# Designing a minibinder against Oxidation resistance protein 1

A phenylalanine on a loop of Oxidation resistance protein 1 is the landmark of this site, a surface of strands and loops with many aromatic side chains. The starting design, an 89-residue minibinder, meets it with its fourth strand and its helix. All structures and binding outcomes here are computed predictions, not measurements.

Target sequence: FSLCRHVCRIATLHESFSSQVFGALTSCSLHVSDHFYGTGESLLFRFTPRFQCFNWTGDNLYFIKGNNESLAIGAGDGKFGLWLDGDLYQGRTQSCSTYSNEPLAPREDFVVKTLECWAFI

Starting binder: QRNYRVIDEREEDDDGNSFRYSRTREFTDGSEATAHFRFFAENGRIQAEPFFRYNGSDDELLEVLREVLFEFIRLYFEFNRRARERQRQ

Backbone model:
Amino acid sequence: FSLCRHVCRIATLHESFSSQVFGALTSCSLHVSDHFYGTGESLLFRFTPRFQCFNWTGDNLYFIKGNNESLAIGAGDGKFGLWLDGDLYQGRTQSCSTYSNEPLAPREDFVVKTLECWAFI
Amino acid sequence: QRNYRVIDEREEDDDGNSFRYSRTREFTDGSEATAHFRFFAENGRIQAEPFFRYNGSDDELLEVLREVLFEFIRLYFEFNRRARERQRQ
């Protein structure tokens, strides 16, 4: 298990100036859990079309949920702000009530080209 | 790695409820990266408002983004830590 907060940068291949870089900033290390965990010291972000952050709305506590089948960050009404499959190959992004985010990518379904996880001590 | 010159500005209000940070990187090839971050407390929740602009080559974009994102993350958590300490007092 990681001991630090994680930031995932997810980029998909696109035309020039269209590289999709987006991710999440979590309040704690990612770990396996069947329940949501984490705190509102967290956000979703995207760089395209511009650098934007989507902060916690205070509307729910659905921050992080992850197991060997998937990882979800932000949730509500059956939607996930950022969702990755267990192989970290395919993902999905939708508006969710945790962050009132716009989709982080041009299409709801995306393929991960590069995933970076950073730990802060 | 390209050489660059940095112009920094930082501003924090007296009660620590807001913080602004600006950094402009001027690279030797004439390109420039500008980041501006604003952090503040609203309704008991921390808000982050970033800005980023880069006019250099796409080949170097990801490297610049990593540096900018690292700075953003560090400042976000530092602001949150300081805000929690002030609220406890």

Mutations are always in the binder. Each variant is built from, and compared with, the best design so far, called the incumbent.

## 1. What happens with serine in place of Pro50, tryptophan in place of Phe52 and Phe70, and lysine in place of Ile73?

Predicted affinity falls sharply. The variant cannot be placed reliably on the target, so its contacts are unknown. In the incumbent, strand residues Pro50 and Phe52 touch the target's Phe51, while helix residues Phe70 and Ile73 cover the target's Trp118 and Phe120. Burying a lysine there could be costly, but no single mutation can be blamed.

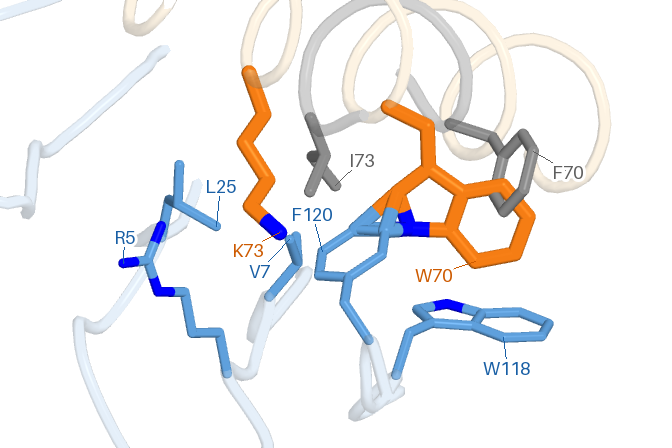
Lysine in place of Ile73 and tryptophan in place of Phe70 near the target's Leu25, Trp118 and Phe120, with old side chains gray, new ones orange and target residues blue. These views use one predicted model apiece and draw its polar contacts as dashes; only those that persist from model to model count as bonds in the text.

## 2. What about histidine in place of Arg45 and Tyr76, isoleucine in place of Phe52, and tyrosine in place of Asp58?

This variant comes out far behind in the prediction, with no dependable bound arrangement. Asp58 has no lasting target contact to lose, but Arg45 and Tyr76 both hydrogen-bond to the target's backbone. Shorter histidines may not reach those partners, though the mutations cannot be separated.

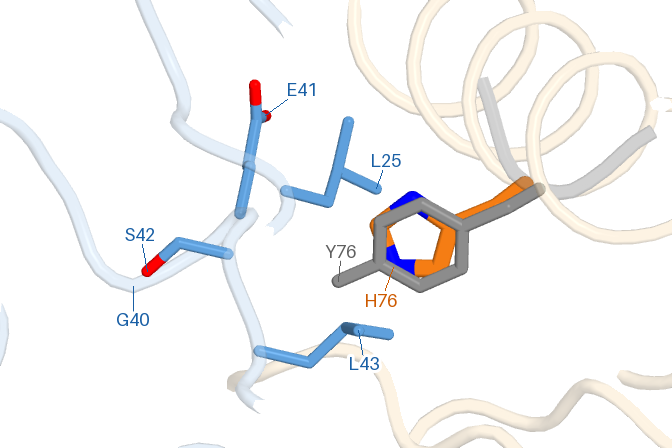
Histidine in place of Tyr76 beside the target's Leu25, Glu41, Ser42 and Leu43.

## 3. How does glutamate in place of Arg45 fare?

It is predicted to bind much worse. From the fourth strand, arginine lies along the target's Trp56, Thr57 and Gly58, hydrogen-bonding to the backbone of the first two. Glutamate keeps only a contact with Trp56. It is shorter and cannot donate hydrogen bonds to backbone carbonyls, which probably explains the loss.

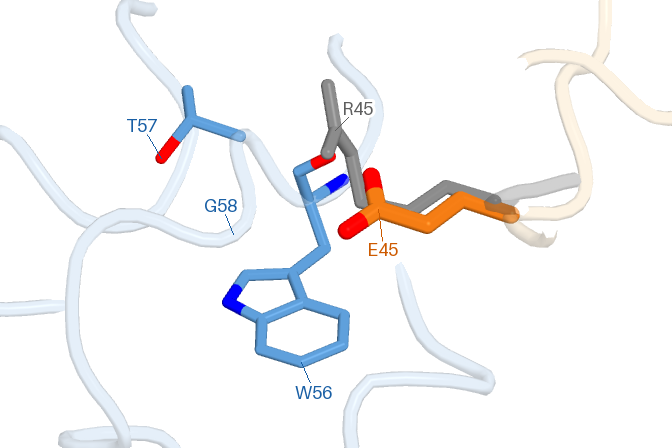
Glutamate in place of Arg45 beside the target's Trp56, Thr57 and Gly58.

## 4. What does asparagine in place of Tyr76 do?

The mutation is predicted to be very harmful, and the variant's position on the target becomes uncertain. Tyrosine extends from the helix against the target's Leu25, Glu41 and Leu43 and hydrogen-bonds to the backbone of Ser42. Asparagine is polar too, but likely lacks the reach and broad ring needed here.

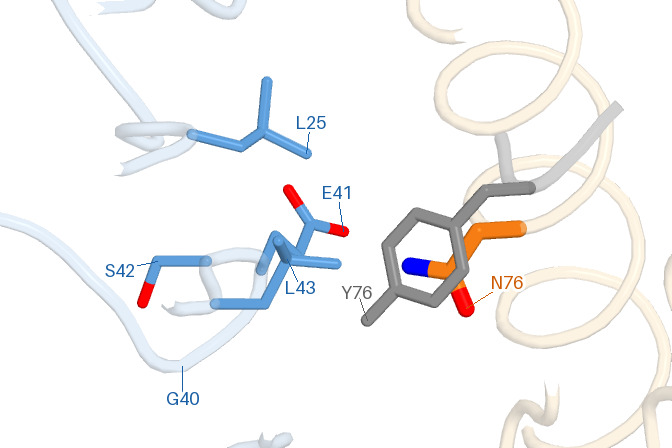
Asparagine in place of Tyr76 near the target's Leu25, Glu41, Ser42 and Leu43.

## 5. What follows from arginine in place of Asn80?

A much weaker binder is expected. Asn80, on the helix, rests against the target's Glu41, so a positive charge might seem a natural match. Yet no trustworthy complex emerges. Arginine may be too large for the space, though there are no modelled contacts to confirm this.

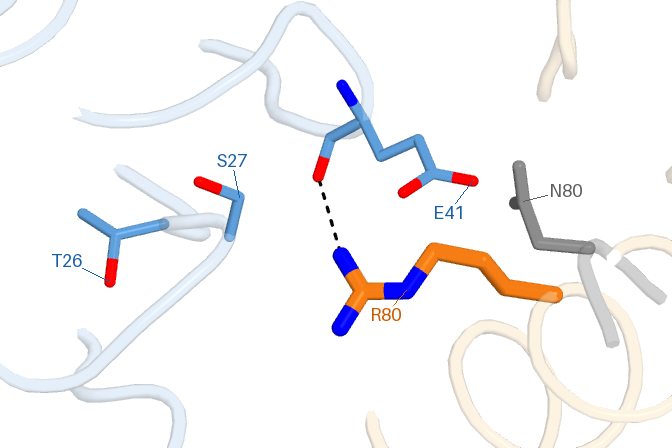
Arginine in place of Asn80 near the target's Thr26, Ser27 and Glu41.

## 6. What about valine in place of Ala48 and Phe52, isoleucine in place of Leu69, and tryptophan in place of Tyr76?

Predicted affinity drops steeply, and the binder has no well-defined placement. In the incumbent, Ala48 makes a backbone hydrogen bond to the target's Asn55, and Leu69 sits against the target's Phe45 and Phe47. The replacements are all hydrophobic but differently shaped, and tryptophan lacks tyrosine's hydroxyl. Which change matters most is unresolved.

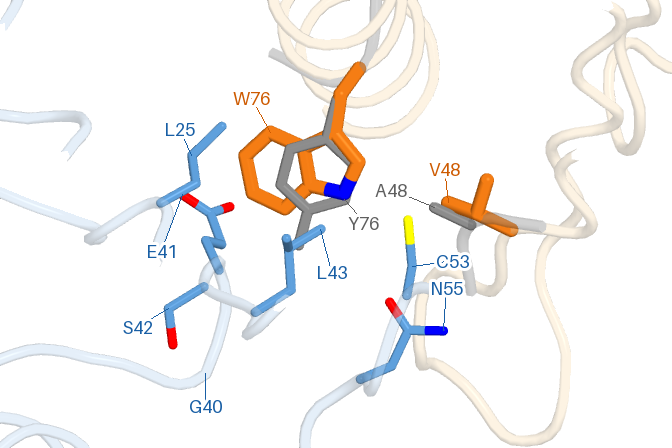
Tryptophan in place of Tyr76 and valine in place of Ala48, with the target's Leu25, Glu41, Leu43, Cys53 and Asn55.

## 7. What is the effect of histidine in place of Ala48?

The variant is predicted to bind far worse. Histidine touches the target's Cys53 and hydrogen-bonds to Asn55, but the backbone bond to Asn55 shifts from binder position 48 to Ile46. The binder's Arg45 also loses its hydrogen bond to the target's Trp56 and its packing against Trp56 and Thr57. The bulky ring seems to displace the strand, costing more than it adds.

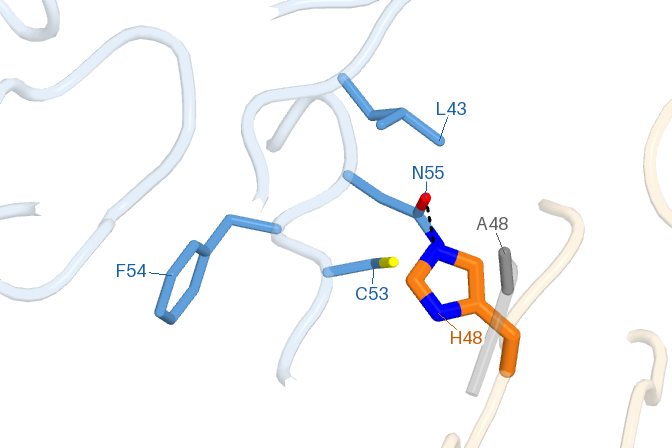
Histidine in place of Ala48 beside the target's Cys53, Phe54 and Asn55.

## 8. What comes of glycine in place of Arg45, serine in place of Pro50, histidine in place of Leu62 and threonine in place of Leu65?

Together they are predicted to be very harmful. New hydrogen bonds do form: His62 to the target's Arg9 and Ser19, Thr65 to Arg9, and Ser50 to the backbone of Phe51. However, Gly45 keeps none of arginine's contacts, Ser50 gives up the target's Gln52 and Cys53, and the binder's Tyr76 and Phe77 leave Glu41. Losing Arg45 is a plausible contributor, given variant 3.

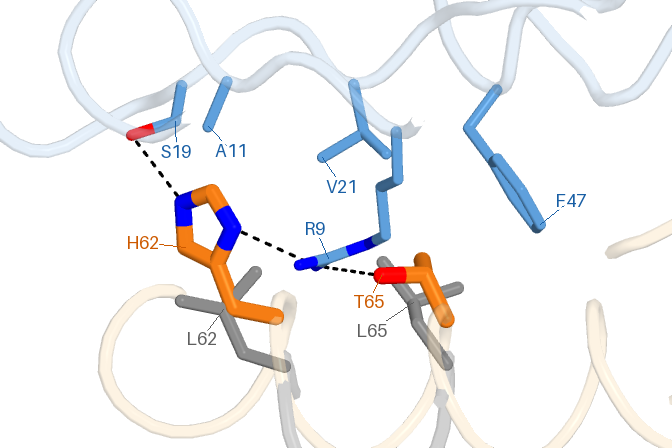
Histidine in place of Leu62 and threonine in place of Leu65 near the target's Arg9, Ser19, Val21 and Phe47.

## 9. What about isoleucine in place of Ala48, methionine in place of Arg66, tyrosine in place of Phe72 and glutamate in place of Ile73?

The prediction puts this variant far behind and leaves its binding arrangement unsettled. Methionine cannot keep Arg66's salt bridge to the target's Glu116. Tyrosine adds a hydroxyl where Phe72 meets the target's Leu43, Phe51 and Cys53, and glutamate brings charge into Ile73's hydrophobic surroundings. Any of the mutations could contribute.

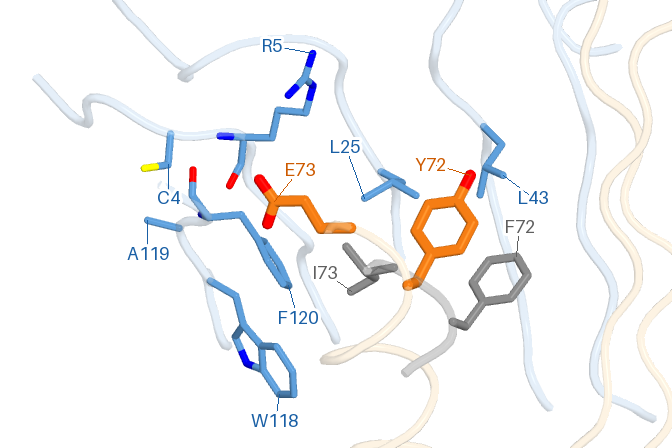
Tyrosine in place of Phe72 and glutamate in place of Ile73, laid onto the earlier design's pose near the target's Leu25, Leu43, Trp118 and Phe120.

## 10. How does methionine in place of Arg84 fare?

It is expected to be a far weaker binder. Arg84, late in the helix, forms a salt bridge with the target's Glu41. Neutral methionine only grazes that residue, and the binder's Phe77 loses touch with it too. The charge pair probably holds this end of the helix down.

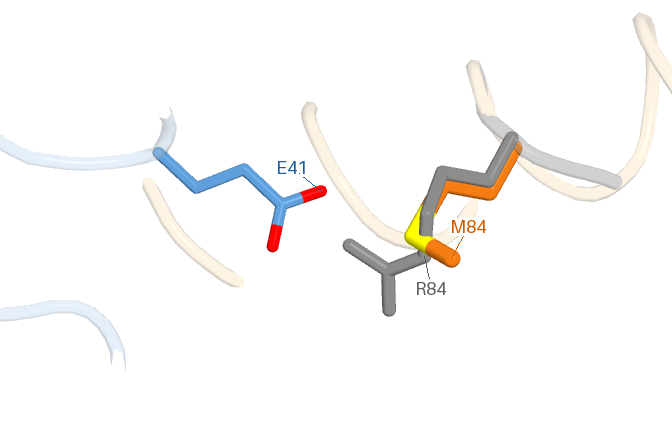
Methionine in place of Arg84 beside the target's Glu41.

## 11. What does alanine in place of Gln47 do?

Predicted affinity falls. Alanine still touches the target's Asn55 but cannot make glutamine's hydrogen bond to it. The binder's Arg45 also loses its bond to the target's Trp56, and Phe77 leaves Glu41. A new contact between the binder's Val68 and the target's Phe51 apparently does not compensate.

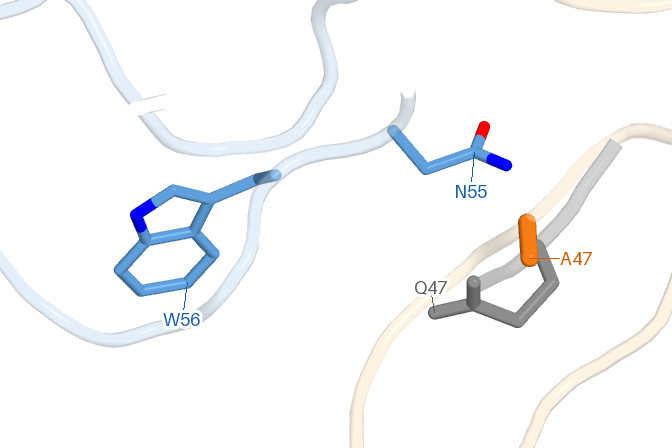
Alanine in place of Gln47 near the target's Asn55 and Trp56.

## 12. What happens with serine in place of Ala35?

The variant comes out ahead in the prediction and becomes the incumbent. Neither residue at this third-strand position makes lasting contact with the target. The binder's Val68 gains a contact with the target's Phe51, but that also appears in variant 11, so the contacts do not explain the improvement. An indirect effect on the binder's fold is possible.

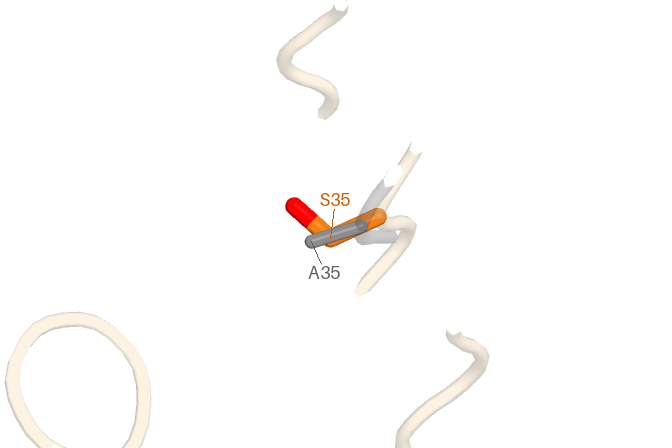
Serine in place of Ala35, with no target residue close enough to be drawn.

## 13. With Ser35 present, what does asparagine in place of Tyr76 do?

It is predicted to bind worse, though less drastically than in variant 4. Asparagine retains the target's Leu25 but loses Glu41, Leu43 and the hydrogen bond to Ser42. The binder's Ile73 also slips from the target's Ile10, and Phe77 from Arg9 and Phe120. This suggests that tyrosine helps seat the neighbouring helix turns.

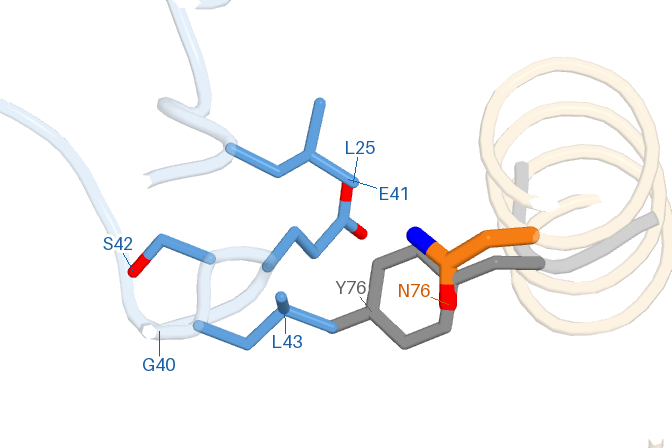
Asparagine in place of Tyr76 with the target's Leu25, Glu41, Ser42 and Leu43.

## 14. What is the effect of tyrosine in place of Asn80?

Predicted affinity falls a long way. Tyrosine lies against the target's Glu41 just as asparagine does, so the contacts offer no explanation. Since arginine also fares badly here, the position may favor a small side chain.

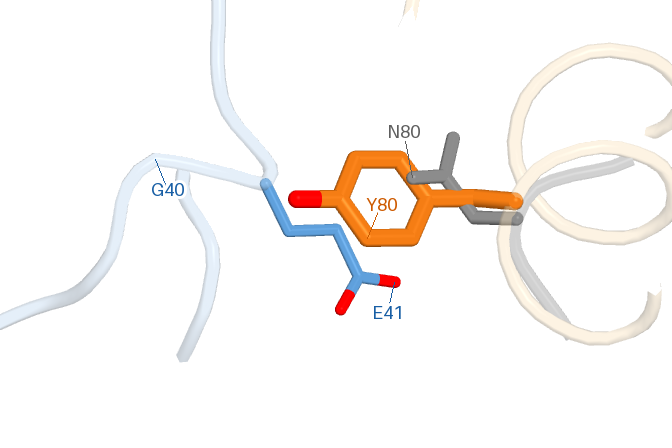
Tyrosine in place of Asn80 beside the target's Gly40 and Glu41.

## 15. What about arginine in place of Glu26, threonine in place of Ala48, glutamine in place of Leu65 and alanine in place of Arg88?

This combination is predicted to bind better, and all its mutations carry forward into the new incumbent. Thr48 keeps the backbone bond to the target's Asn55 and adds side-chain hydrogen bonding and packing there. Gln65 retains the target's Phe47 but loses Val21, while binder positions 26 and 88 stay clear of the target.

Elsewhere, the binder's Phe52 reaches the target's Phe47, and Leu62 forms a backbone hydrogen bond with Arg9. On the other hand, the binder's Tyr76 loses its bond to Ser42, and Arg66 approaches the like-charged Arg9. Threonine is an appealing explanation, being compact and polar, but no variant tests it alone.

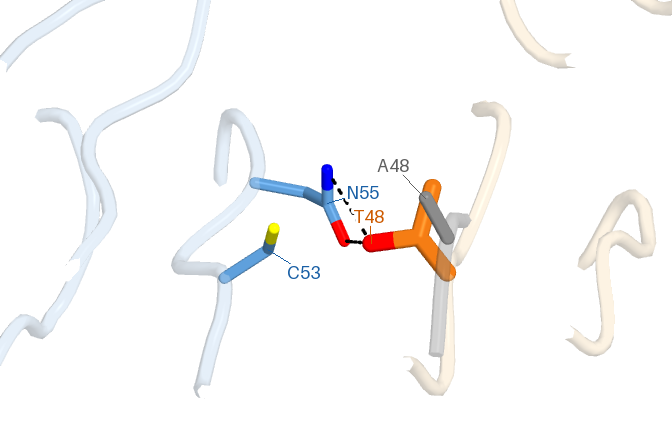
Threonine in place of Ala48 beside the target's Cys53 and Asn55.

## 16. What follows from arginine in place of Gln47?

The mutation is predicted to be harmless but brings no gain, so the incumbent stays. In this design, glutamine only brushes the target's Asn55, and arginine does likewise. With Thr48 engaging Asn55, position 47 may matter less than it does in the starting design.

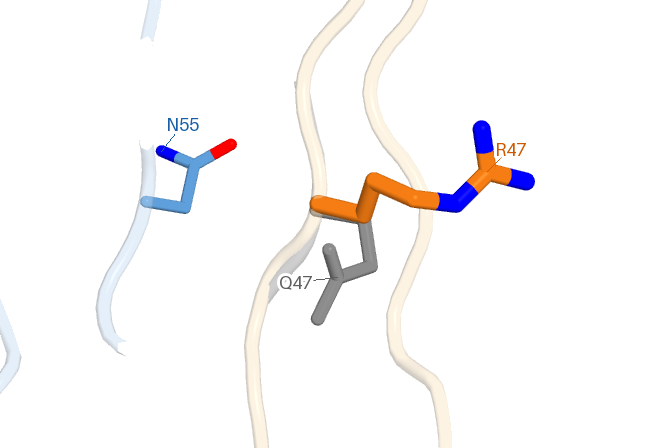
Arginine in place of Gln47 near the target's Asn55.

## 17. How does isoleucine in place of Leu62 fare?

Predicted affinity holds about steady, and the mutation is not kept. This helix position exchanges its backbone hydrogen bond to the target's Arg9 for contacts with His14 and Val21. The binder's Phe77 and Arg84 move away from the target's Arg5, losing some packing but easing a like-charge approach. These changes may roughly cancel.

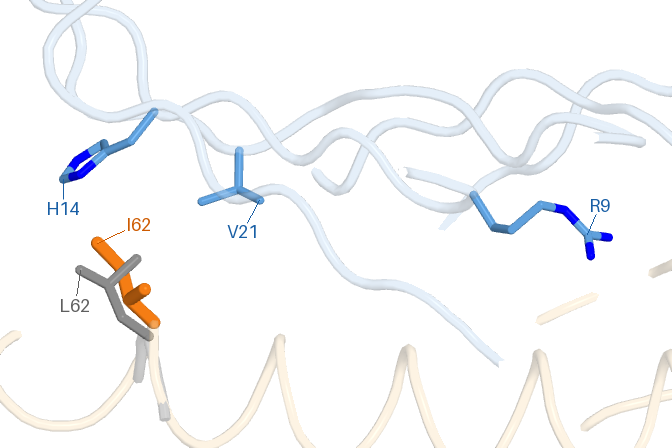
Isoleucine in place of Leu62 near the target's Arg9, His14 and Val21.

## 18. What does alanine in place of Phe70 do?

The variant comes out level in the prediction, leaving the incumbent unchanged. Phenylalanine lies against the target's Trp118 and Phe120, whereas alanine scarcely reaches Trp118. The binder's Arg66 and Leu69 gain contact with that tryptophan, perhaps making up for the missing ring.

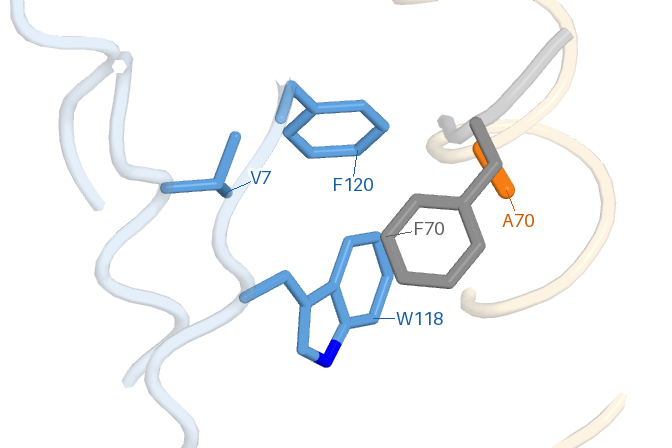
Alanine in place of Phe70 near the target's Val7, Trp118 and Phe120.

## What does this target want from a binder?

The best design overall is variant 15, which carries Arg26, Ser35, Thr48, Gln65 and Ala88. It is predicted to bind far better than the starting design, and its interface is modelled with confidence.

Final binder: QRNYRVIDEREEDDDGNSFRYSRTRRFTDGSEATSHFRFFAENGRIQTEPFFRYNGSDDELLEVQREVLFEFIRLYFEFNRRARERQAQ

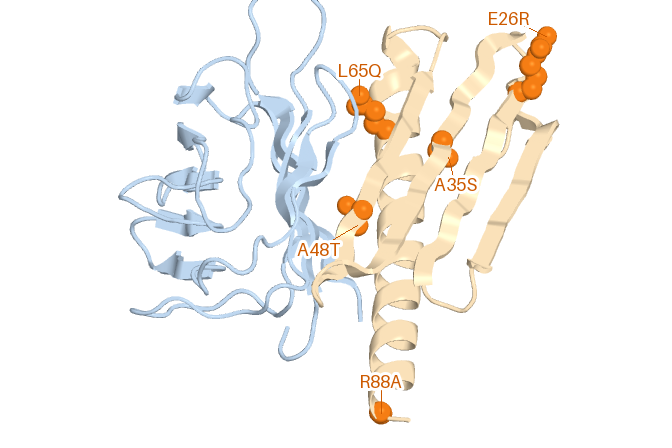
The whole final complex, with the target pale blue, the binder pale orange and side chains that differ from the start as orange spheres.

On the binder's strand, the predictions favor a long hydrogen-bond donor, Arg45, against the backbone of the target's Trp56 and Thr57. They also favor a compact residue at position 48 that preserves the backbone bond to the target's Asn55.

On the helix, they favor Tyr76, whose ring meets the target's Leu25 and Leu43 and which now hydrogen-bonds to the backbone of Glu41. A small Asn80 and a positive Arg84 complete the fit around that glutamate.

Between these anchors, the binder's Pro50, Phe52, Val68 and Phe72 surround the target's Phe51, while Leu69, Ile73 and Phe77 cover a hydrophobic patch that includes Phe45, Leu25 and Phe120. Keeping these nonpolar looks prudent, although none is tested alone. In the final design, binder positions 47, 62 and 70 tolerate the replacements tried.

The predictions argue against an acid at binder position 45, histidine at 48, shrinking Tyr76, enlarging Asn80 or neutralizing Arg84. They favor keeping these anchors over adding new contacts at their expense.